The target is a bacterial tail assembly chaperone, or possibly one domain of it.

Target sequence: MCESLGTEPLESEIPVDYEDLPVDAQEALQIYNKLRDEWDGFNGVYLGKNYAGILDIFTILDVPVEDRRTLFDLINMIDRHRMKALAEEREARKSQK

The site spans helical surfaces and a loop rich in acidic residues. The binder is a nanobody, with binding loops CDR1, CDR2 and CDR3.

Starting sequence: EVQLVESGGGLVQAGGSLRLSCAASGFTSRSYIGTWYRQAPGKEREWVAAIDSDGDQLYADSVKGRFTISRDNSKNTVYLQMNSLKPEDTAVYYCNVMLVKGGSTFEFYWGQGTQVTVSS

Backbone model:
């Protein structure tokens, strides 16, 4: 049941700290979310993000060239971690059925 | 309820070292990305370092070679070893943990921050 946790469970009485979120991390997540998911539709296996067009996204958003390597590496770290989490969930469901 | 508690901040002379700790509680997943951020007065917030569940590390260019992020899964703790400190490293350092849940849901949690002051 994931739908009830779609929002961030941070301390709600500290709104200034919420505004202090690092821009680089927010940008990595925003770009990550613009990339299309790839699935093996036959097996229902998540294959991660499709990186086609990421350079165009960096260009449209005016991401400085010197920042692109680091931003790409952060996005890739998030992508690999999500692939791993979904694979573990899939394996857990197999052992229950 | 997830809680992150940072510690290890303080006042140190330039060239010195500090080790920050971020103790996490209230969740059982080992699959998270641990991240350190910092914000100096009058400057924009910036990430400092990140570490994933496989132990892969990423660093901002401004700290590469001087800072080391690490984790101890038995204590559910993320560390930041800061060496060769400069006055420019003066900031409040924040710990963040990002959990990746099934589907497309991300959860992240923040600590209160710990002050690091580097005197010249």
């Amino acid at each position: 049941m994931c739908e009830s946790l779609g929002t961030e469970p941070l301390e709600s009485e500290i709104p200034v700290d919420y505004e202090d979120l690092p821009v680089d991390a927010q940008e990595a997540l925003q770009i990550y979310n613009k990339l299309r998911d790839e699935w093996d539709g036959f097996n229902g296996v998540y294959l991660g993000k499709n990186y086609a067009g990421i350079l165009d996204i960096f260009t449209i958003l005016d991401v400085p060239v010197e920042d692109r390597r680091t931003l790409f590496d952060l996005i890739n770290m998030i992508d690999r971690h999500r692939m791993k989490a979904l694979a573990e969930e899939r394996e857990a469901r197999k052992s229950q059925k | 309820e997830v809680q992150l508690v940072e510690s290890g901040g303080g006042l140190v002379q330039a060239g010195g070292s500090l080790r920050l700790s971020c103790a996490a509680s209230g969740f059982t997943s080992r699959s998270y990305i641990g991240t350190w951020y910092r914000q100096a007065p009058g400057k924009e917030r910036e990430w400092v370092a990140a570490i994933d569940s496989d132990g892969d590390q990423l660093y901002a260019d401004s700290v590469k070679g001087r800072f080391t992020i690490s984790r101890d899964n038995s204590k559910n703790t993320v560390y930041l070893q800061m060496n060769s400190l400069k006055p420019e490293d003066t900031a409040v350092y924040y710990c963040n943990v990002m959990l990746v849940k099934g589907g497309s849901t991300f959860e992240f949690y923040w600590g209160q921050g710990t002050q690091v002051t580097v005197s010249s």

Every structure and effect described here is computed, and none comes from measurement. Numbering runs sequentially along each chain, not by an antibody scheme. Each round mutates the best binder so far, called the reference, and is compared with it. Mutations are discarded unless stated otherwise.

Round 1. What does L99R do in CDR3?

Prediction: Predicted affinity hardly changes. Leucine has no stable target contact, and arginine only grazes target H81. Binder V100 gains a backbone hydrogen bond to that histidine, without evident benefit.

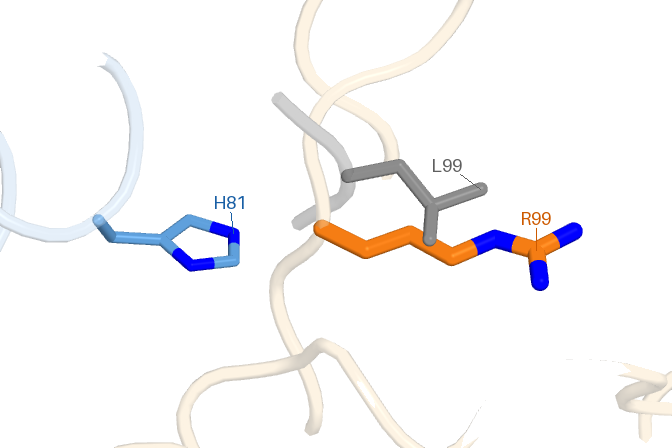
L99R beside target H81, with the old side chain gray, the new one orange and target residues blue. Only one of the repeated predictions is pictured each time, with dashes for its possible hydrogen bonds; only those that persist from model to model count as bonds in the text.

Round 2. How does L58Y fare in CDR2?

Prediction: It is predicted to impair binding. Leucine lies against target D73, L74 and M77, while tyrosine keeps only M77 and adds a hydrogen bond to R80. Neighboring packing also rearranges, so the new bond probably cannot repay the lost fit.

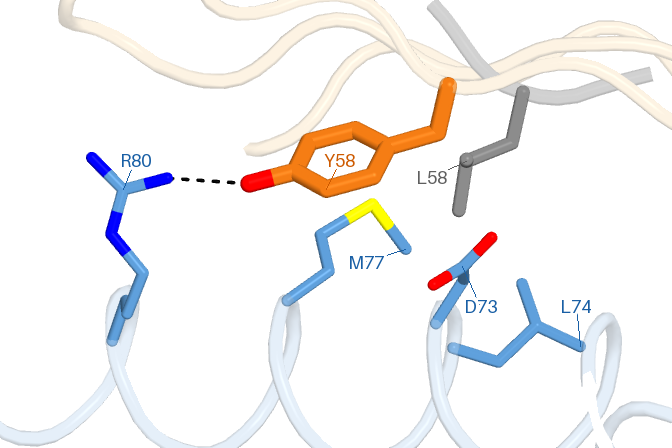
L58Y with target D73, L74, M77 and R80.

Round 3. What follows from I33Y in CDR1?

Prediction: Predicted affinity decreases. Isoleucine touches target M77, I78 and H81, and tyrosine loses I78. A compact, branched side chain seems better suited to this largely nonpolar patch.

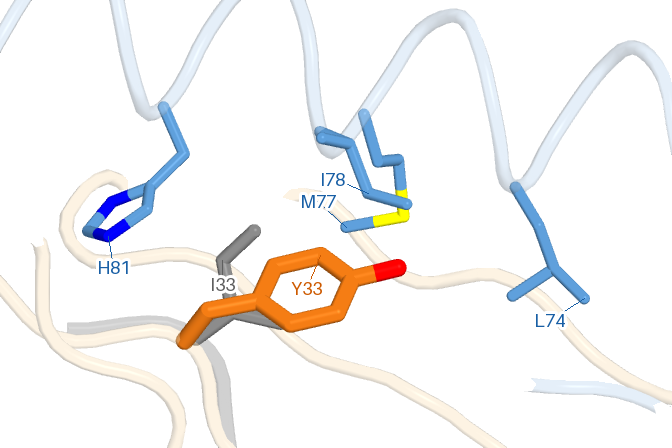
I33Y, with the old binder overlaid on the new pose, near target L74, M77, I78 and H81.

Round 4. What is the joint effect of A50N+E107P+Y109W?

Prediction: The calculation disfavors the set. In CDR2, N50 brushes target L74 and M77. In CDR3, P107 grazes target V16 and W109 finds no steady partner. The binder shifts, gaining hydrogen bonds to target H81 and R82, but its M98 leaves target I78 and its V100 leaves target A85. No single mutation can be blamed.

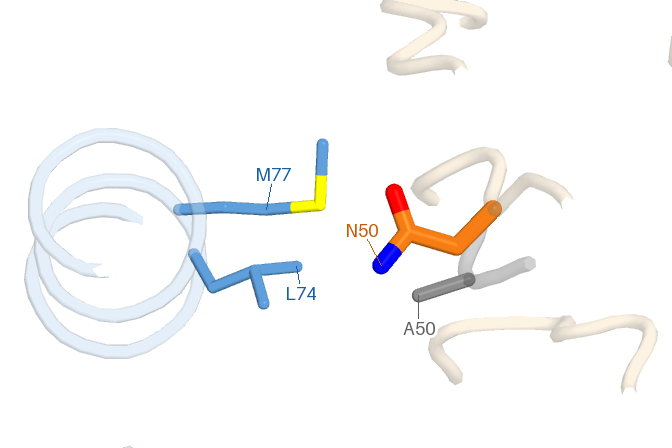
A50N with target L74 and M77.

Round 5. What happens with G103Y in CDR3?

Prediction: It is predicted to be harmless but no help. The backbone hydrogen bond to target R82 survives, and the ring reaches target W39 and L86 as the pose shifts. The contacts do not explain why this extra packing earns nothing.

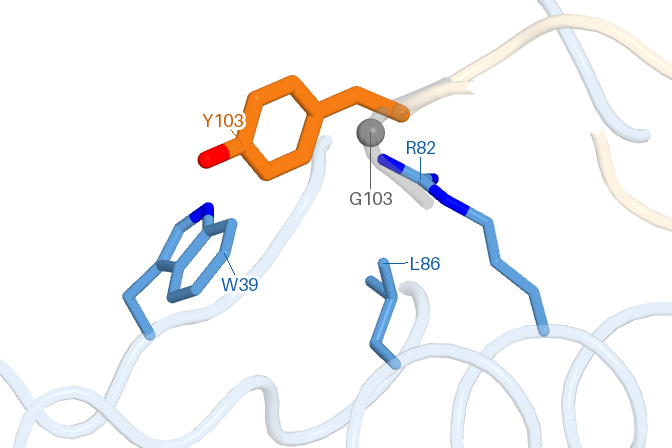
G103Y with target W39, R82 and L86.

Round 6. How does D52N+S104G+F106G compare with the reference?

Prediction: It is far inferior by the score, and the binder can no longer be placed reliably. In the reference, D52 forms a salt bridge with target R80, S104 skims target R82, and F106 rests on target Y32, I78 and R82. Losing the charge, losing the ring or loosening CDR3 with glycines could each contribute.

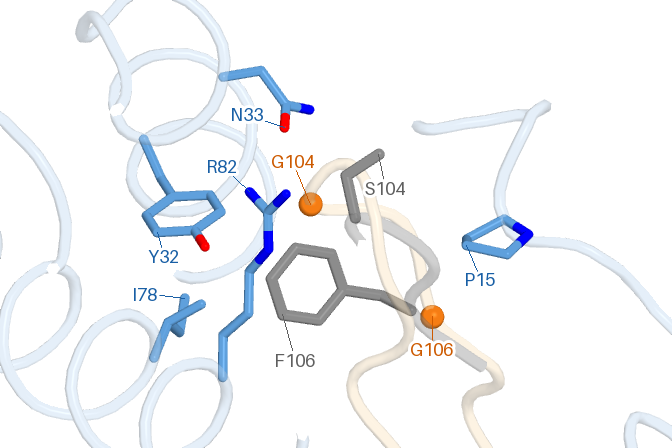
F106G and S104G with target P15, Y32, N33, I78 and R82.

Round 7. What does S31Y do in CDR1?

Prediction: It is predicted to be harmful. Serine only skims target H81 and E88, whereas the tyrosine hydrogen-bonds to H81 through its backbone and both bonds to and leans on E88. These added contacts leave the decline unexplained.

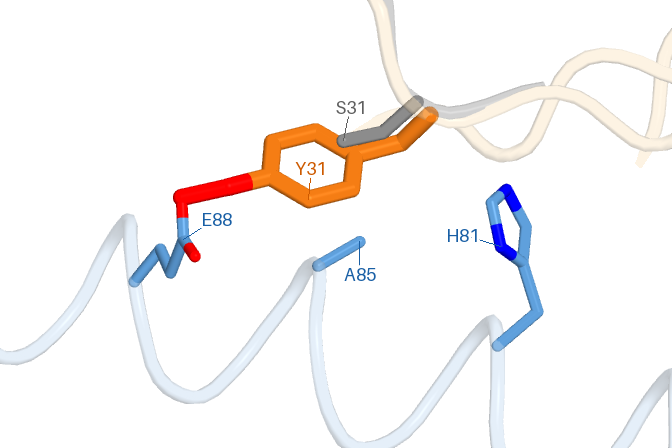
S31Y with target H81, A85 and E88.

Round 8. Does D56E in CDR2 make a difference?

Prediction: The two designs are about level by the score. Aspartate's salt bridge to target R80 disappears, and the longer glutamate merely brushes target M77. Binder D52 also pairs with that arginine, which may make the second bridge dispensable.

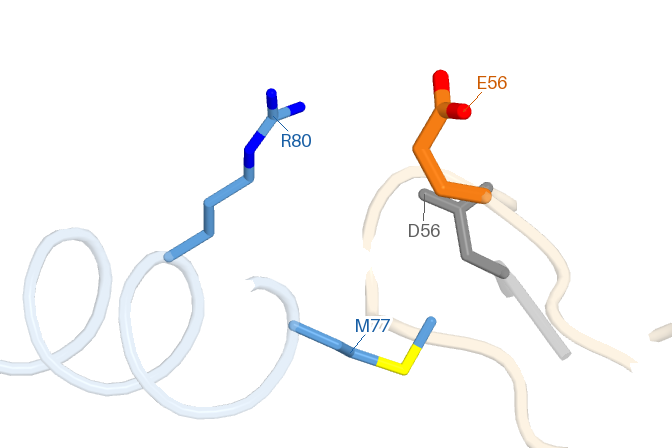
D56E with target M77 and R80.

Round 9. What comes of E107S in CDR3?

Prediction: Predicted affinity stays about the same. Neither side chain holds a contact with the target, so this charge appears to matter little.

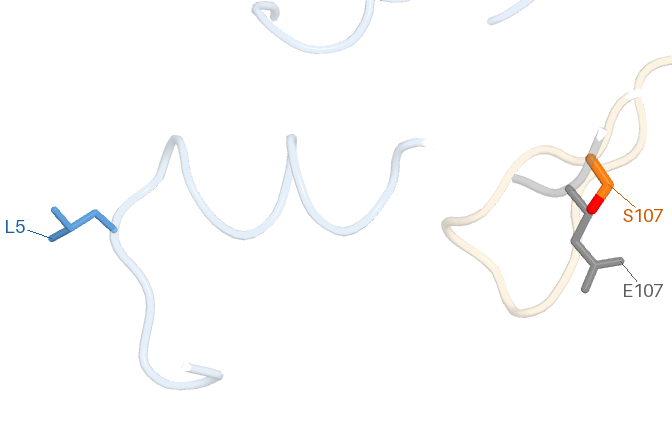
E107S with target L5.

Round 10. How does V100T in CDR3 compare?

Prediction: The calculation has no clear preference. Valine sits against target H81 and A85. Threonine, similar in shape, keeps A85 and hydrogen-bonds to H81, apparently an even trade.

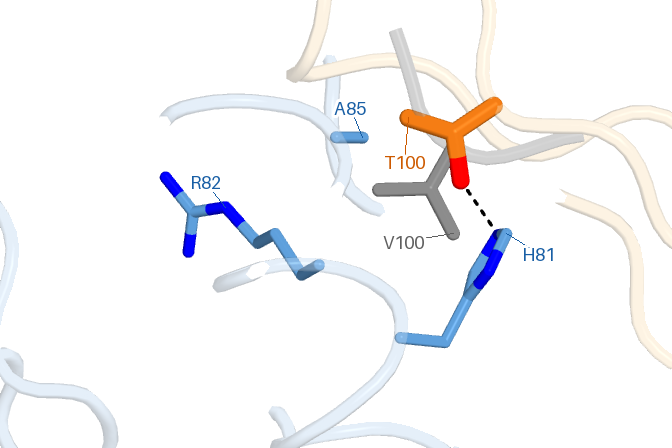
V100T with target H81, R82 and A85.

Round 11. What does Y32R+S53T+F108Y do, with a mutation in each CDR?

Prediction: Together they are predicted to impair binding. Binder positions 32 and 53 make only glancing contacts before and after, while Y108 keeps target L21 and adds L29. The pose shifts, bringing binder D52 to target H81 and taking binder V100 off target A85. The individual effects cannot be separated.

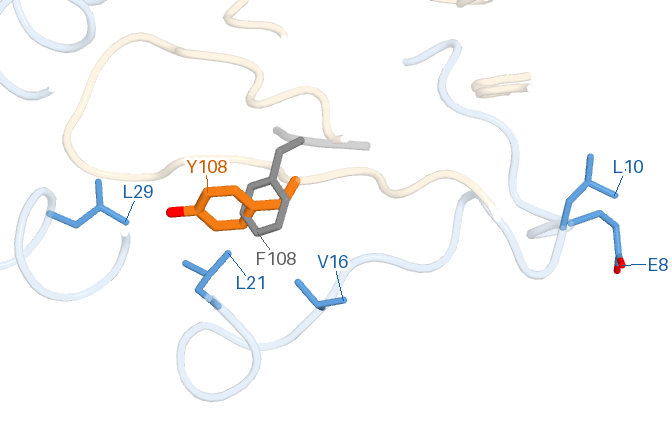
F108Y with target E8, L10, V16, L21 and L29.

Round 12. What is the effect of S31N+V100M+G103T?

Prediction: Predicted affinity increases, and this design becomes the reference. Where serine barely reached, N31 hydrogen-bonds to the backbone and side chain of target H81 and rests against K84. M100 exchanges packing with target H81 for R82 and keeps A85. T103 preserves the backbone bond to target R82. The amide's bonds and methionine's reach are both plausible causes, but this round isolates neither.

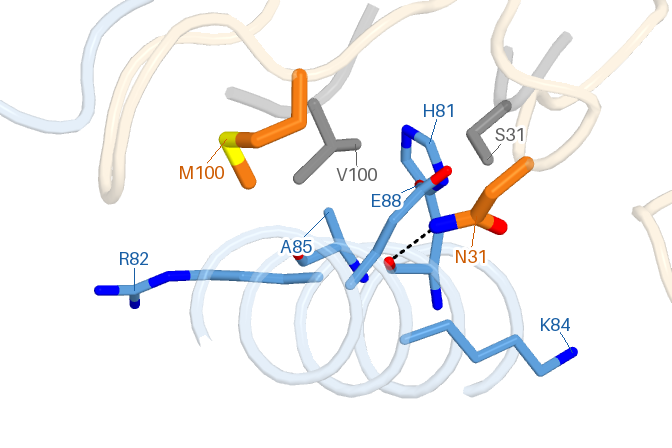
S31N and V100M with target H81, R82, K84, A85 and E88.

Round 13. How does F108Y fare by itself?

Prediction: It is inferior by the score. In this reference, phenylalanine touches target P15, L21 and L29, and tyrosine retains only L21. Its hydroxyl gains no hydrogen bond to the target and may be a poor match for these nonpolar surroundings.

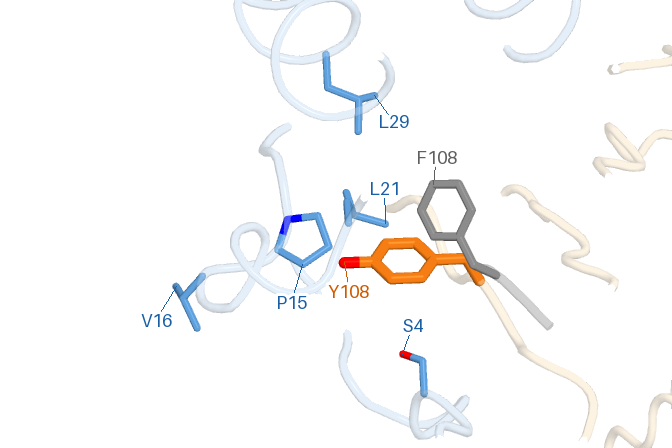
F108Y with target S4, P15, V16, L21 and L29.

Round 14. What follows from M98F in CDR3?

Prediction: It is predicted to improve binding and joins the reference. Methionine contacts target I78 and H81, while phenylalanine spans target L29 and I78, plausibly filling the hydrophobic space between them better. Binder F106 and F108 both give up target L29. Binder N31 and M100 gain contacts with target H81, and T103 trades its bond to target R82 for packing against E89.

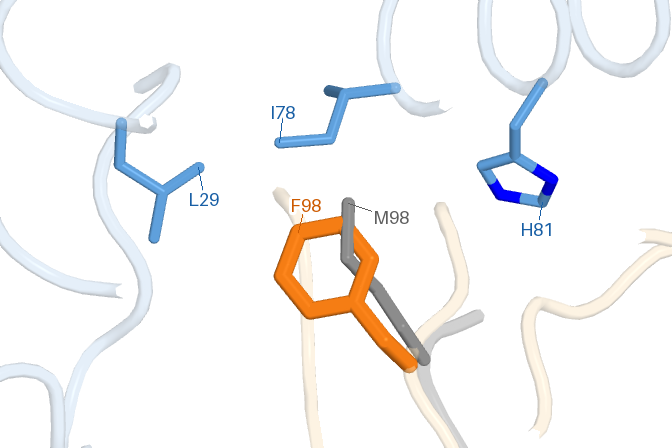
M98F with target L29, I78 and H81.

Round 15. What happens when N31S restores the original serine?

Prediction: The calculation disfavors it, so asparagine stays. Serine loses the hydrogen bonds to target H81 and only grazes H81, K84 and E88. Since tyrosine also fared poorly here, asparagine's particular length and bonding geometry seem to matter more than size.

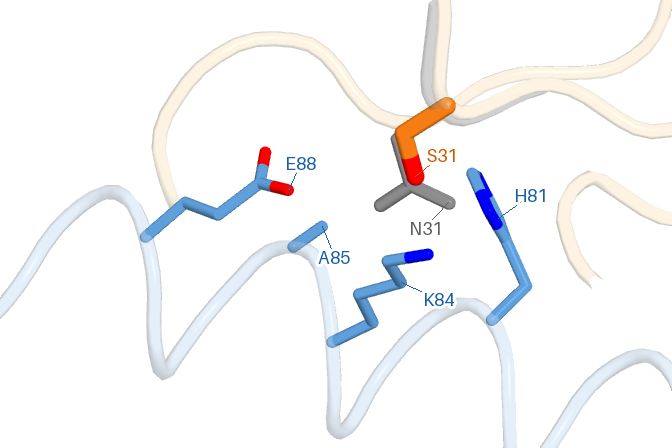
N31S with target H81, K84, A85 and E88.

Round 16. What does F108Y do in the current reference?

Prediction: This time it is predicted to be helpful, and it is kept. F108 now lies along the target loop at P15, D17, Y18, D20 and L21. Tyrosine packs against target V16, D17, D20 and L21 and hydrogen-bonds to the backbone of D17 and D20. Binder F106 also gains target I14 and V16, plus a backbone-to-backbone bond with P15. Only M98F distinguishes this background from round 13, which suggests that F98, by occupying target L29, steers residue 108 toward polar partners.

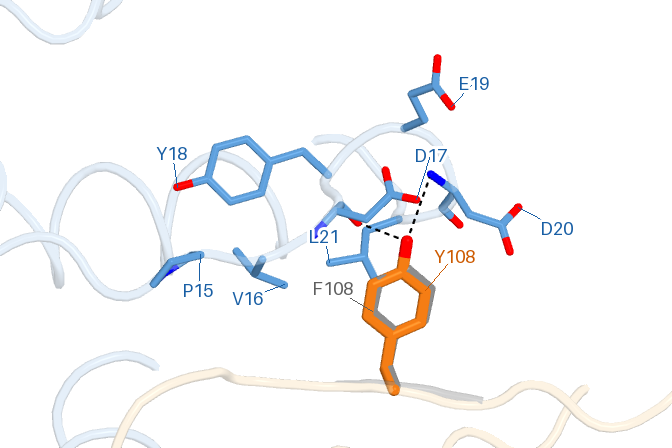
F108Y with the target loop from P15 to L21.

The best design overall is S31N+M98F+V100M+G103T+F108Y. It is far superior to the start by the score, and its interface is modelled with confidence.

Final sequence: EVQLVESGGGLVQAGGSLRLSCAASGFTSRNYIGTWYRQAPGKEREWVAAIDSDGDQLYADSVKGRFTISRDNSKNTVYLQMNSLKPEDTAVYYCNVFLMKGTSTFEYYWGQGTQVTVSS

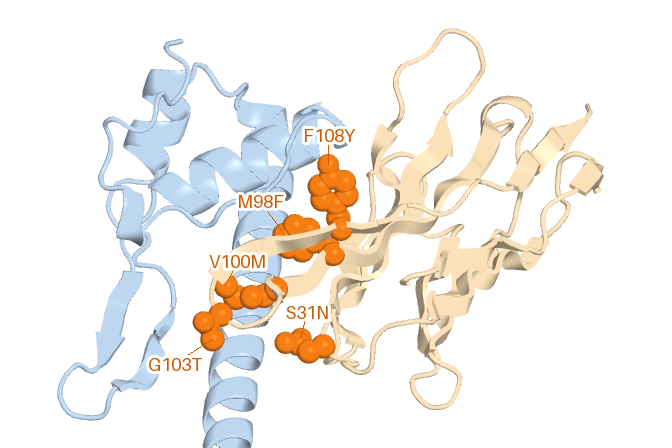
The final complex, with the target pale blue, the binder pale orange and side chains that differ from the start as orange spheres.

Against this target, the predictions favor a hydrophobic center with well-placed polar contacts around it. Aliphatic binder residues I33 and L58 cover the helix around target M77, and aromatic F98 and F106 meet target L29 and I78. Framework residues, untested here, extend the interface: W47 lies on target T70 and L74, and Y37, R45 and W110 gather at target P22.

Around that center, the predictions favor asparagine at binder position 31 for target H81, and tyrosine at 108 for the target loop's backbone, provided F98 is present. Binder D52 and D54 supply acids for target R80 and K84, while M100 and T103 lie along the target helix from H81 to E89, though none of these four has its contribution isolated. Binder positions 56, 99 and 107 each tolerate the single substitution tried.

The predictions argue against tyrosine at binder positions 31, 33 and 58, and most strongly against removing the D52 charge and F106 ring together while adding glycines to CDR3. Extra contacts alone do not ensure a predicted gain, and a disfavored mutation can be worth revisiting once a neighbor changes.